# Changing an antibody's side chains against a dodecin domain protein

The target was a dodecin domain-containing protein from Nonomuraea. Its binding site combined one face of a helix with neighboring strands and loops, and the binder was an antibody Fv, made of heavy-chain and light-chain variable domains.

Target sequence: MHKTDPFPFELSVTVSERTPAAIEAAAYPLAERFFGSDAEVHVVSAKVQPDPDHHDRFTATVVFRRTIT

Starting antibody: VH: QVQLVQSGAEVKKPGSSVKVSCKASGYTFTNDIFHWVRQAPGQGLEWMGEILPKIGMKDYNQRFKGRVTITADESTSTAYMELSSLRSEDTAVYYCARSEGIAGRGIEIWGQGTLVTVSS VL: DIVMTQTPLSLSVTPGQPASISCRSSQSLLGGGGKTLLHWYLQKPGQSPQLLIYEAKHRFSGVPDRFSGSGSGTDFTLKISRVEAEDVGVYYCMQRLQDPSTFGQGTKLEIK

Numbering runs sequentially along each chain and follows no antibody scheme. All structures and shifts in binding came from a computer model's assessment of predicted interfaces, and none was measured.

At the start, heavy-chain I33, E50, I55, M57, D59 and I102 covered the area around target T19, P20, I23, V48 and F58. Toward the other end of the helix, light-chain G33 formed a backbone-to-backbone hydrogen bond with target V41, while light-chain K35 lay against target Y28 and made a salt bridge with target E40.

## Light-chain G32->T

The first design, light-chain G32->T, gave a large predicted loss in binding. This glycine, part of a run of glycines in CDR-L1, had only grazed target Y28 and E32. With threonine, the antibody could not be placed reliably on the target. Glycine allows backbone shapes that branched residues resist, so the loop may have needed that freedom.

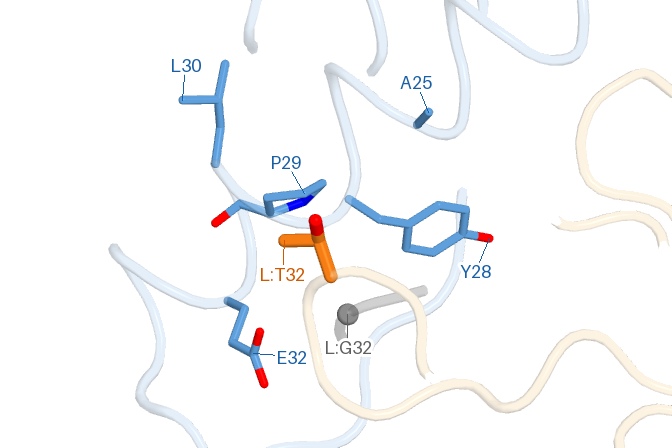
Light-chain G32->T, laid onto the earlier pose near target Y28, P29 and E32, with the old side chain gray, the new one orange and target residues blue. Only one of the repeated predictions is pictured each time, with dashes for its possible hydrogen bonds; the text follows the consensus of the predictions, so the two can differ.

## Heavy-chain D59->Y and light-chain G33->Y

Pairing heavy-chain D59->Y with light-chain G33->Y was predicted to weaken binding. The aspartate had rested on target T19, and the glycine had bonded to the backbone of target V41. No dependable structure emerged to show what the tyrosines did. Either ring might have been too bulky, but their effects could not be separated.

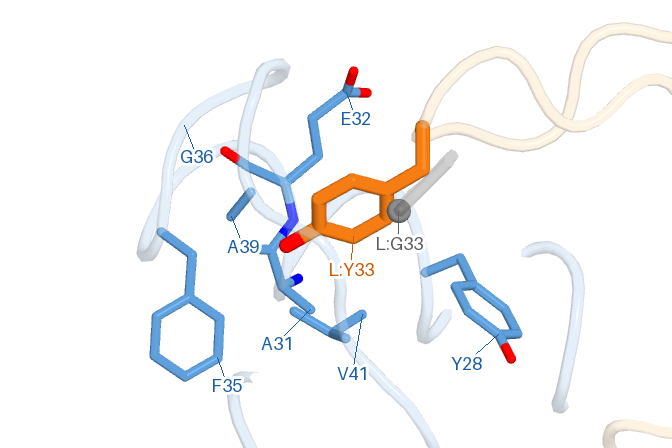
Light-chain G33->Y beside target Y28, E32, F35 and V41.

## Heavy-chain G104->K

In CDR-H3, heavy-chain G104->K was predicted to be harmful. The glycine had sat at the edge of target E24, where a positive charge might seem a natural partner. However, the lysine design had no well-defined binding position, so there was no evidence of a salt bridge and no contact to explain the loss.

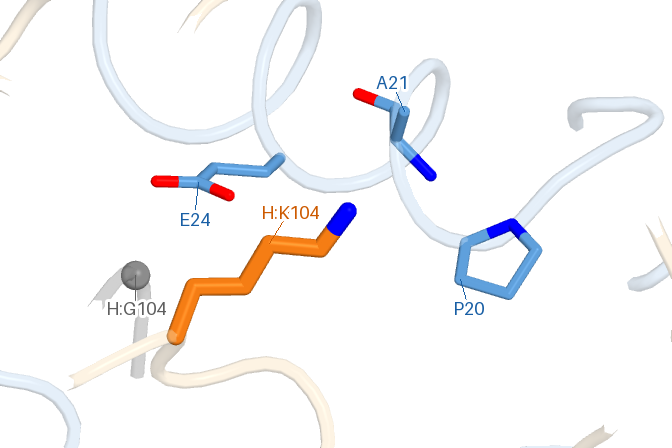
Heavy-chain G104->K near target P20, A21 and E24.

## Heavy-chain I33->Y and light-chain D99->L

Together, heavy-chain I33->Y and light-chain D99->L were predicted to destabilize the complex. The isoleucine, in CDR-H1, had packed against target P20, while the aspartate, in CDR-L3, had skimmed target T19 and A21. The new arrangement was too uncertain to read, leaving crowding around the proline as just one possibility.

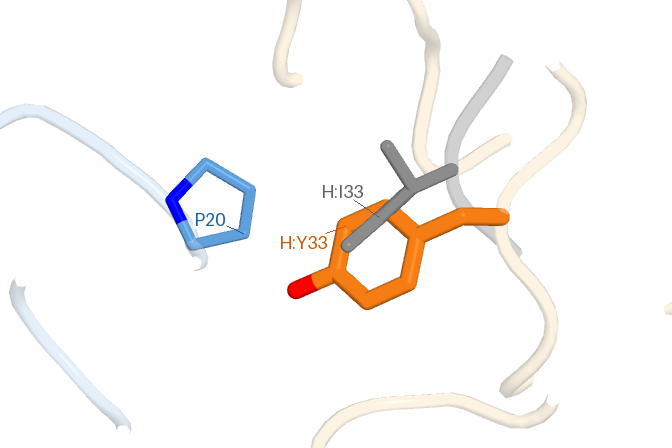
Heavy-chain I33->Y next to target P20.

## Heavy-chain G101->N

Heavy-chain G101->N left predicted binding about the same. Neither glycine nor asparagine made lasting contact with the target from this CDR-H3 position, and neighboring heavy-chain I102 lost its packing against target P20. The small polar side chain seemed to be tolerated without adding anything. The starting antibody remained the best design so far.

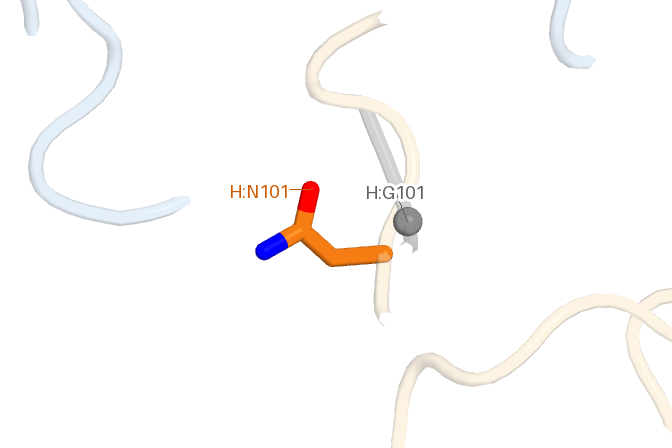
Heavy-chain G101->N, with no target residue near enough to draw.

## Heavy-chain E50->V and G101->L

Combining heavy-chain E50->V and G101->L produced a large predicted gain. In CDR-H2, valine kept the glutamate's contact with target P20 while removing a charge beside that nonpolar ring. Leucine reached target P20, E24 and V48, where glycine had held on to nothing.

Next door, heavy-chain I102 gave up target P20 and A46, met target V62, and gained hydrogen bonds from its backbone to target E24 and Y28. Fuller nonpolar packing and a better-seated loop could explain the gain, although neither change was tested alone. Both were carried forward in the new best design so far.

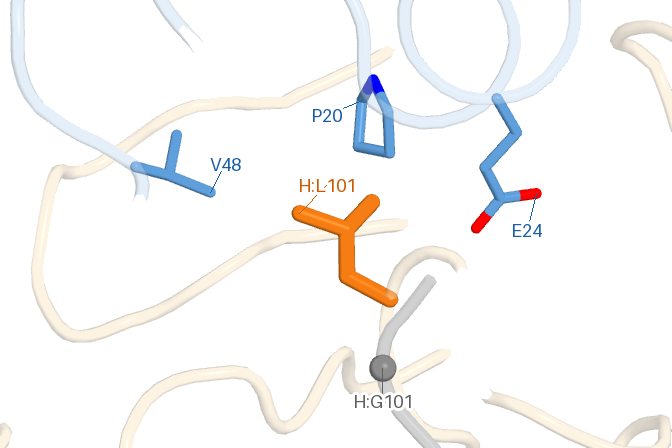
Heavy-chain G101->L among target P20, E24 and V48.

## Heavy-chain L101->I and light-chain G34->N

Heavy-chain L101->I with light-chain G34->N was predicted to weaken binding sharply. Isoleucine only brushed the patch that leucine had packed against, and asparagine traded the glycine's faint contact with target A39 and E40 for faint contact with target E32.

Although heavy-chain L52 picked up target V48, the hydrogen bonds from heavy-chain I102 to target E24 and from light-chain G33 to target V41 disappeared. Both loops appeared to sit less well.

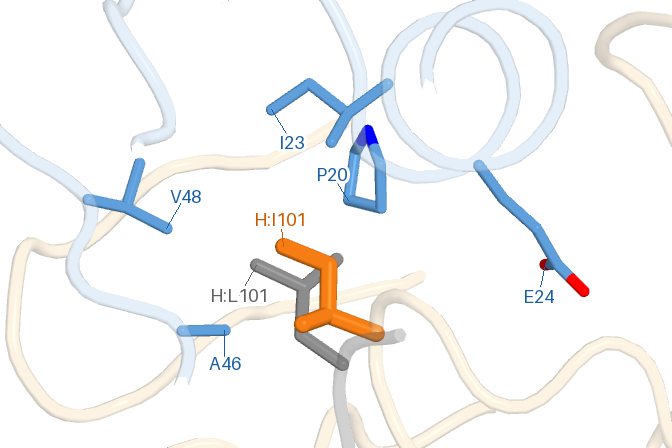
Heavy-chain L101->I facing target P20, I23, E24, A46 and V48.

## Light-chain K35->I

A predicted loss followed light-chain K35->I. In the best design so far, lysine lay along target Y28 and hydrogen-bonded to the backbone of target V41. Isoleucine kept the packing but had no polar tip for the bond. Heavy-chain L101 gained target A46, while heavy-chain I102 lost its bond to target E24. Nonpolar contact alone apparently could not replace lysine.

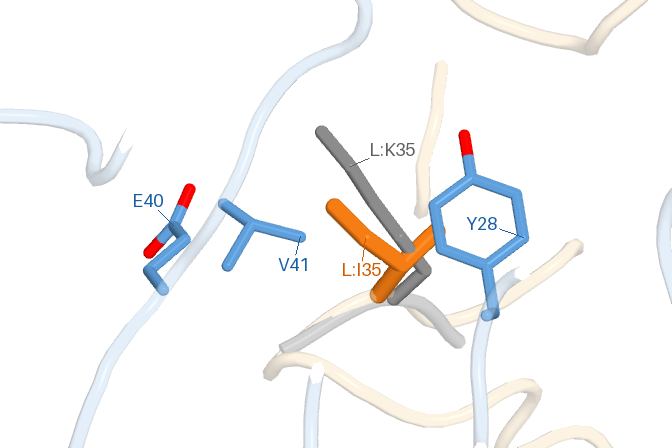
Light-chain K35->I alongside target Y28, E40 and V41.

## Heavy-chain M57->Y

The change heavy-chain M57->Y was predicted to be very harmful. From CDR-H2, methionine had touched target R18, T19, P20, I23 and F58, spanning loop, helix and strand. Tyrosine left the complex without a trustworthy structure. A flexible chain can probably follow this uneven junction more closely than a rigid ring can.

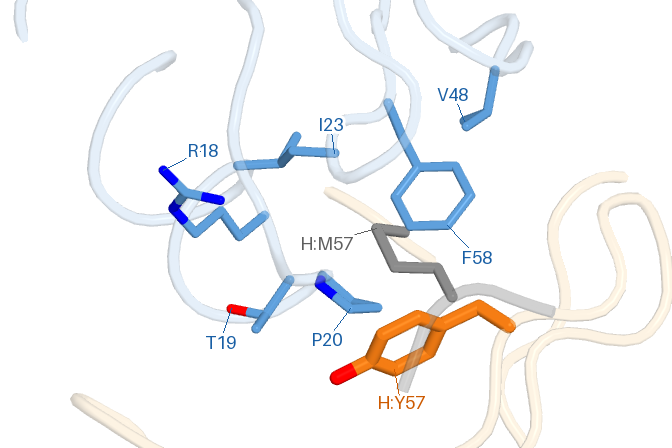
Heavy-chain M57->Y near target R18, T19, P20, I23 and F58.

## Heavy-chain R105->K and light-chain G33->K

The design carrying heavy-chain R105->K and light-chain G33->K was predicted to destabilize the complex greatly. Heavy-chain position 105 had no persistent target contact with either residue. The light-chain lysine touched target Y28, A31, E32 and V41 and formed hydrogen bonds with target E32, G36 and A39, but the glycine's backbone pairing with target V41 was gone.

The added contacts did not account for the result. The lost pairing may have mattered more, or the arginine may have supported its own loop.

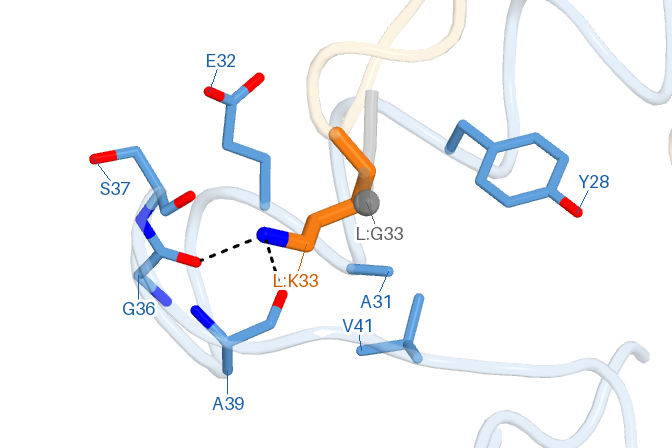
Light-chain G33->K amid target Y28, E32, G36, A39 and V41.

## Light-chain G33->P and K35->A

Light-chain G33->P plus K35->A brought a large predicted loss. Proline, which lacks a backbone amide hydrogen, leaned on target E32, and alanine still touched target Y28, but neither kept its predecessor's hydrogen bond to target V41.

Heavy-chain I102 also lost its bonds to target E24 and Y28, though heavy-chain L52 gained contact with target V48. Disturbing CDR-L1 seemed to unsettle CDR-H3 as well.

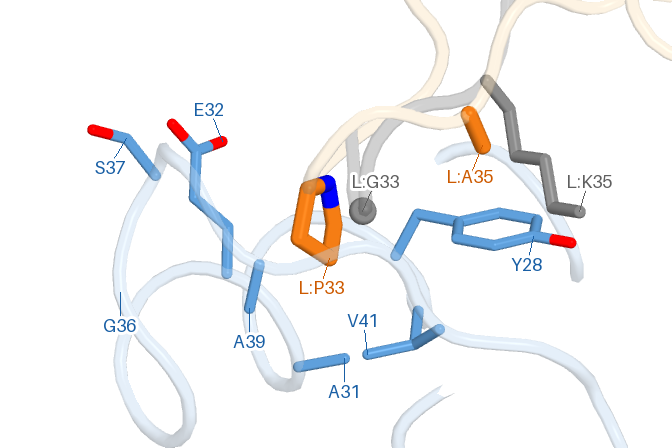
Light-chain G33->P and K35->A with target Y28, E32 and V41.

## Heavy-chain I102->N and light-chain G34->R

Binding was predicted to weaken markedly with heavy-chain I102->N and light-chain G34->R. Asparagine preserved the backbone bonds to target E24 and Y28 and still touched target E24 and V43, but lost the isoleucine's packing against target I23, Y28 and V62. A polar amide was probably a poor match for that largely hydrophobic surface.

Arginine reached target D38, while adjacent light-chain G33 lost its pairing with target V41. Either change could have driven the loss.

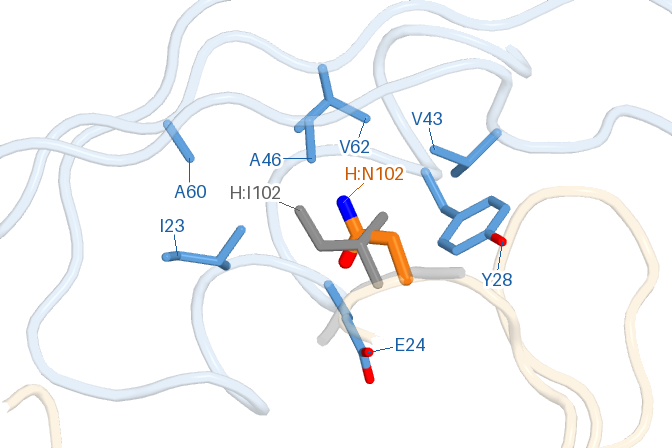
Heavy-chain I102->N among target I23, E24, Y28, V43 and V62.

## Heavy-chain L101->I

On its own, heavy-chain L101->I was predicted to be harmful. Isoleucine retained target P20 and V48 but no longer packed against target E24, and heavy-chain I102 lost its bond to that glutamate. Target E40 gained a salt bridge with light-chain K35 but also came close to the like charge of light-chain E55.

Isoleucine branches nearer the backbone than leucine, so shape probably mattered here. The loss was milder than when light-chain G34->N came with it, suggesting that the asparagine had added a cost.

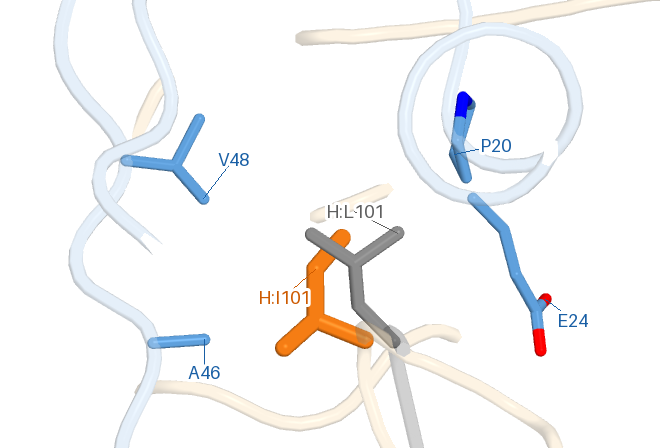
Heavy-chain L101->I beside target P20, E24, A46 and V48.

## Light-chain G31->I

Light-chain G31->I was predicted to strengthen binding. Glycine had hardly reached target Y28 and P29, whereas isoleucine settled against target E24, A25 and Y28. Heavy-chain I102 also regained target A46. The new side chain plausibly covered open helix surface without disturbing the loop's hydrogen bonds. The change was kept, making this the best design so far.

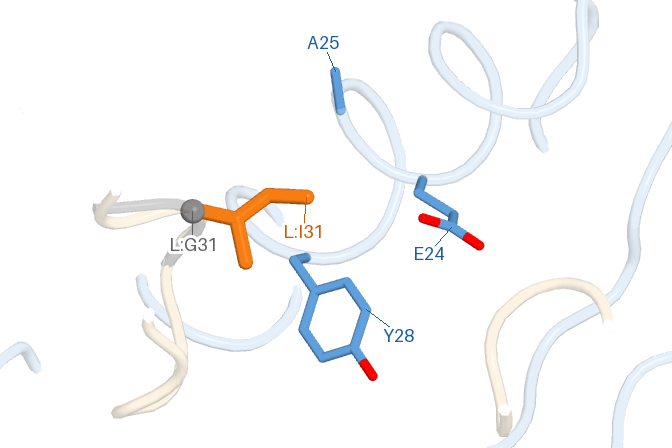
Light-chain G31->I against target E24, A25 and Y28.

## Heavy-chain G104->L

Heavy-chain G104->L was predicted to be harmless, with no clear benefit. The glycine had no stable target contact at this stage, and leucine added packing against target E24 and Y28. Meanwhile, heavy-chain I102 lost target I23 and heavy-chain A103 lost target V43. These shifts may have canceled out, and the change was not kept.

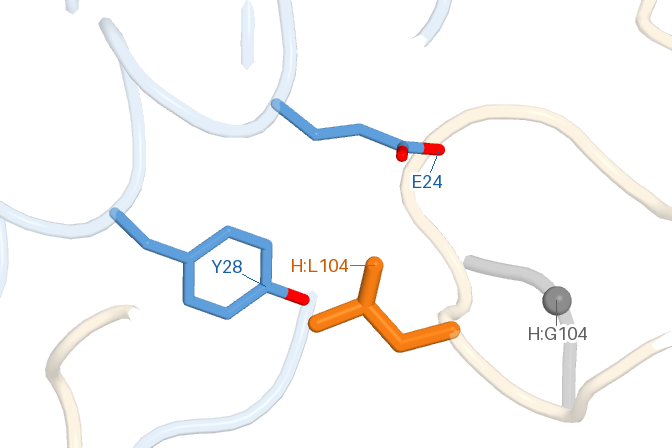
Heavy-chain G104->L next to target E24 and Y28.

## Light-chain G34->K and L37->Q

Light-chain G34->K together with L37->Q gave a predicted loss. Both original residues had made only glancing contact. Lysine now packed against target E40 and bonded through its backbone to target E32, while glutamine hydrogen-bonded to target E24.

Light-chain K35 also formed a salt bridge with target E24, and light-chain I31 reached target P29. However, heavy-chain I102 lost its bond to target E24 and its contact with target A46, and heavy-chain M57 lost target R18. The light chain may have competed with the heavy chain for that glutamate. Neither change was kept.

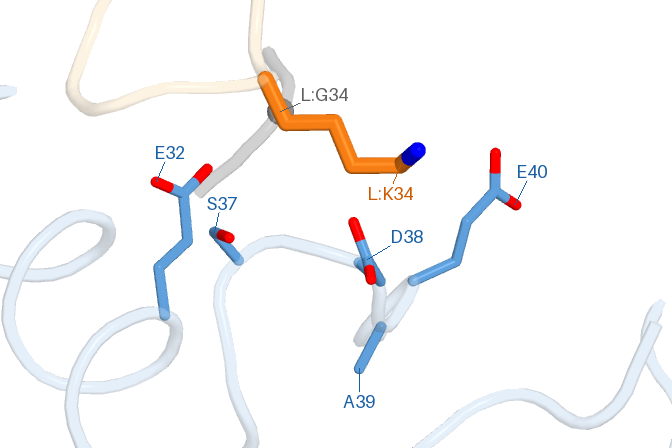
Light-chain G34->K near target E32, D38, A39 and E40, with the old binder laid onto the new pose.

## The final design: heavy-chain E50->V and G101->L, light-chain G31->I

The best design overall carried heavy-chain E50->V and G101->L with light-chain G31->I. It showed a large predicted gain over the start, and its interface was modelled with confidence.

Final antibody: VH: QVQLVQSGAEVKKPGSSVKVSCKASGYTFTNDIFHWVRQAPGQGLEWMGVILPKIGMKDYNQRFKGRVTITADESTSTAYMELSSLRSEDTAVYYCARSELIAGRGIEIWGQGTLVTVSS VL: DIVMTQTPLSLSVTPGQPASISCRSSQSLLIGGGKTLLHWYLQKPGQSPQLLIYEAKHRFSGVPDRFSGSGSGTDFTLKISRVEAEDVGVYYCMQRLQDPSTFGQGTKLEIK

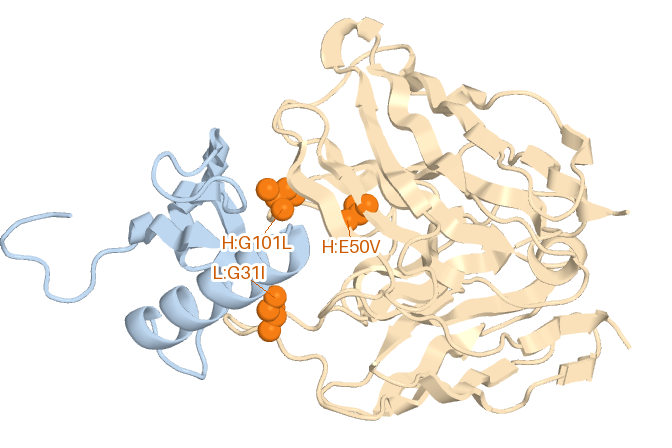
The whole final complex, with the target pale blue, the binder pale orange and side chains that differ from the start as orange spheres.

## What this target wants from a binder

Around target P20, I23 and the adjoining strands, the predictions favored nonpolar side chains of particular shapes: flexible methionine at heavy-chain 57, leucine at heavy-chain 101 alongside valine at 50, and isoleucine at heavy-chain 102, with its backbone bonded to target E24 and Y28.

Farther along the helix, they favored isoleucine at light-chain 31, glycines at light-chain 32 to 34, and lysine at light-chain 35. That lysine could pack against target Y28 while making polar contacts with target E40 and V41.

The predictions disfavored the tyrosine-bearing designs tried here, isoleucine at heavy-chain 101 and lysine at heavy-chain 104. They also went against every design seen to lose the backbone bond from light-chain G33 to target V41 or from heavy-chain I102 to target E24, even when new contacts appeared. Added packing fared best when those bonds stayed in place.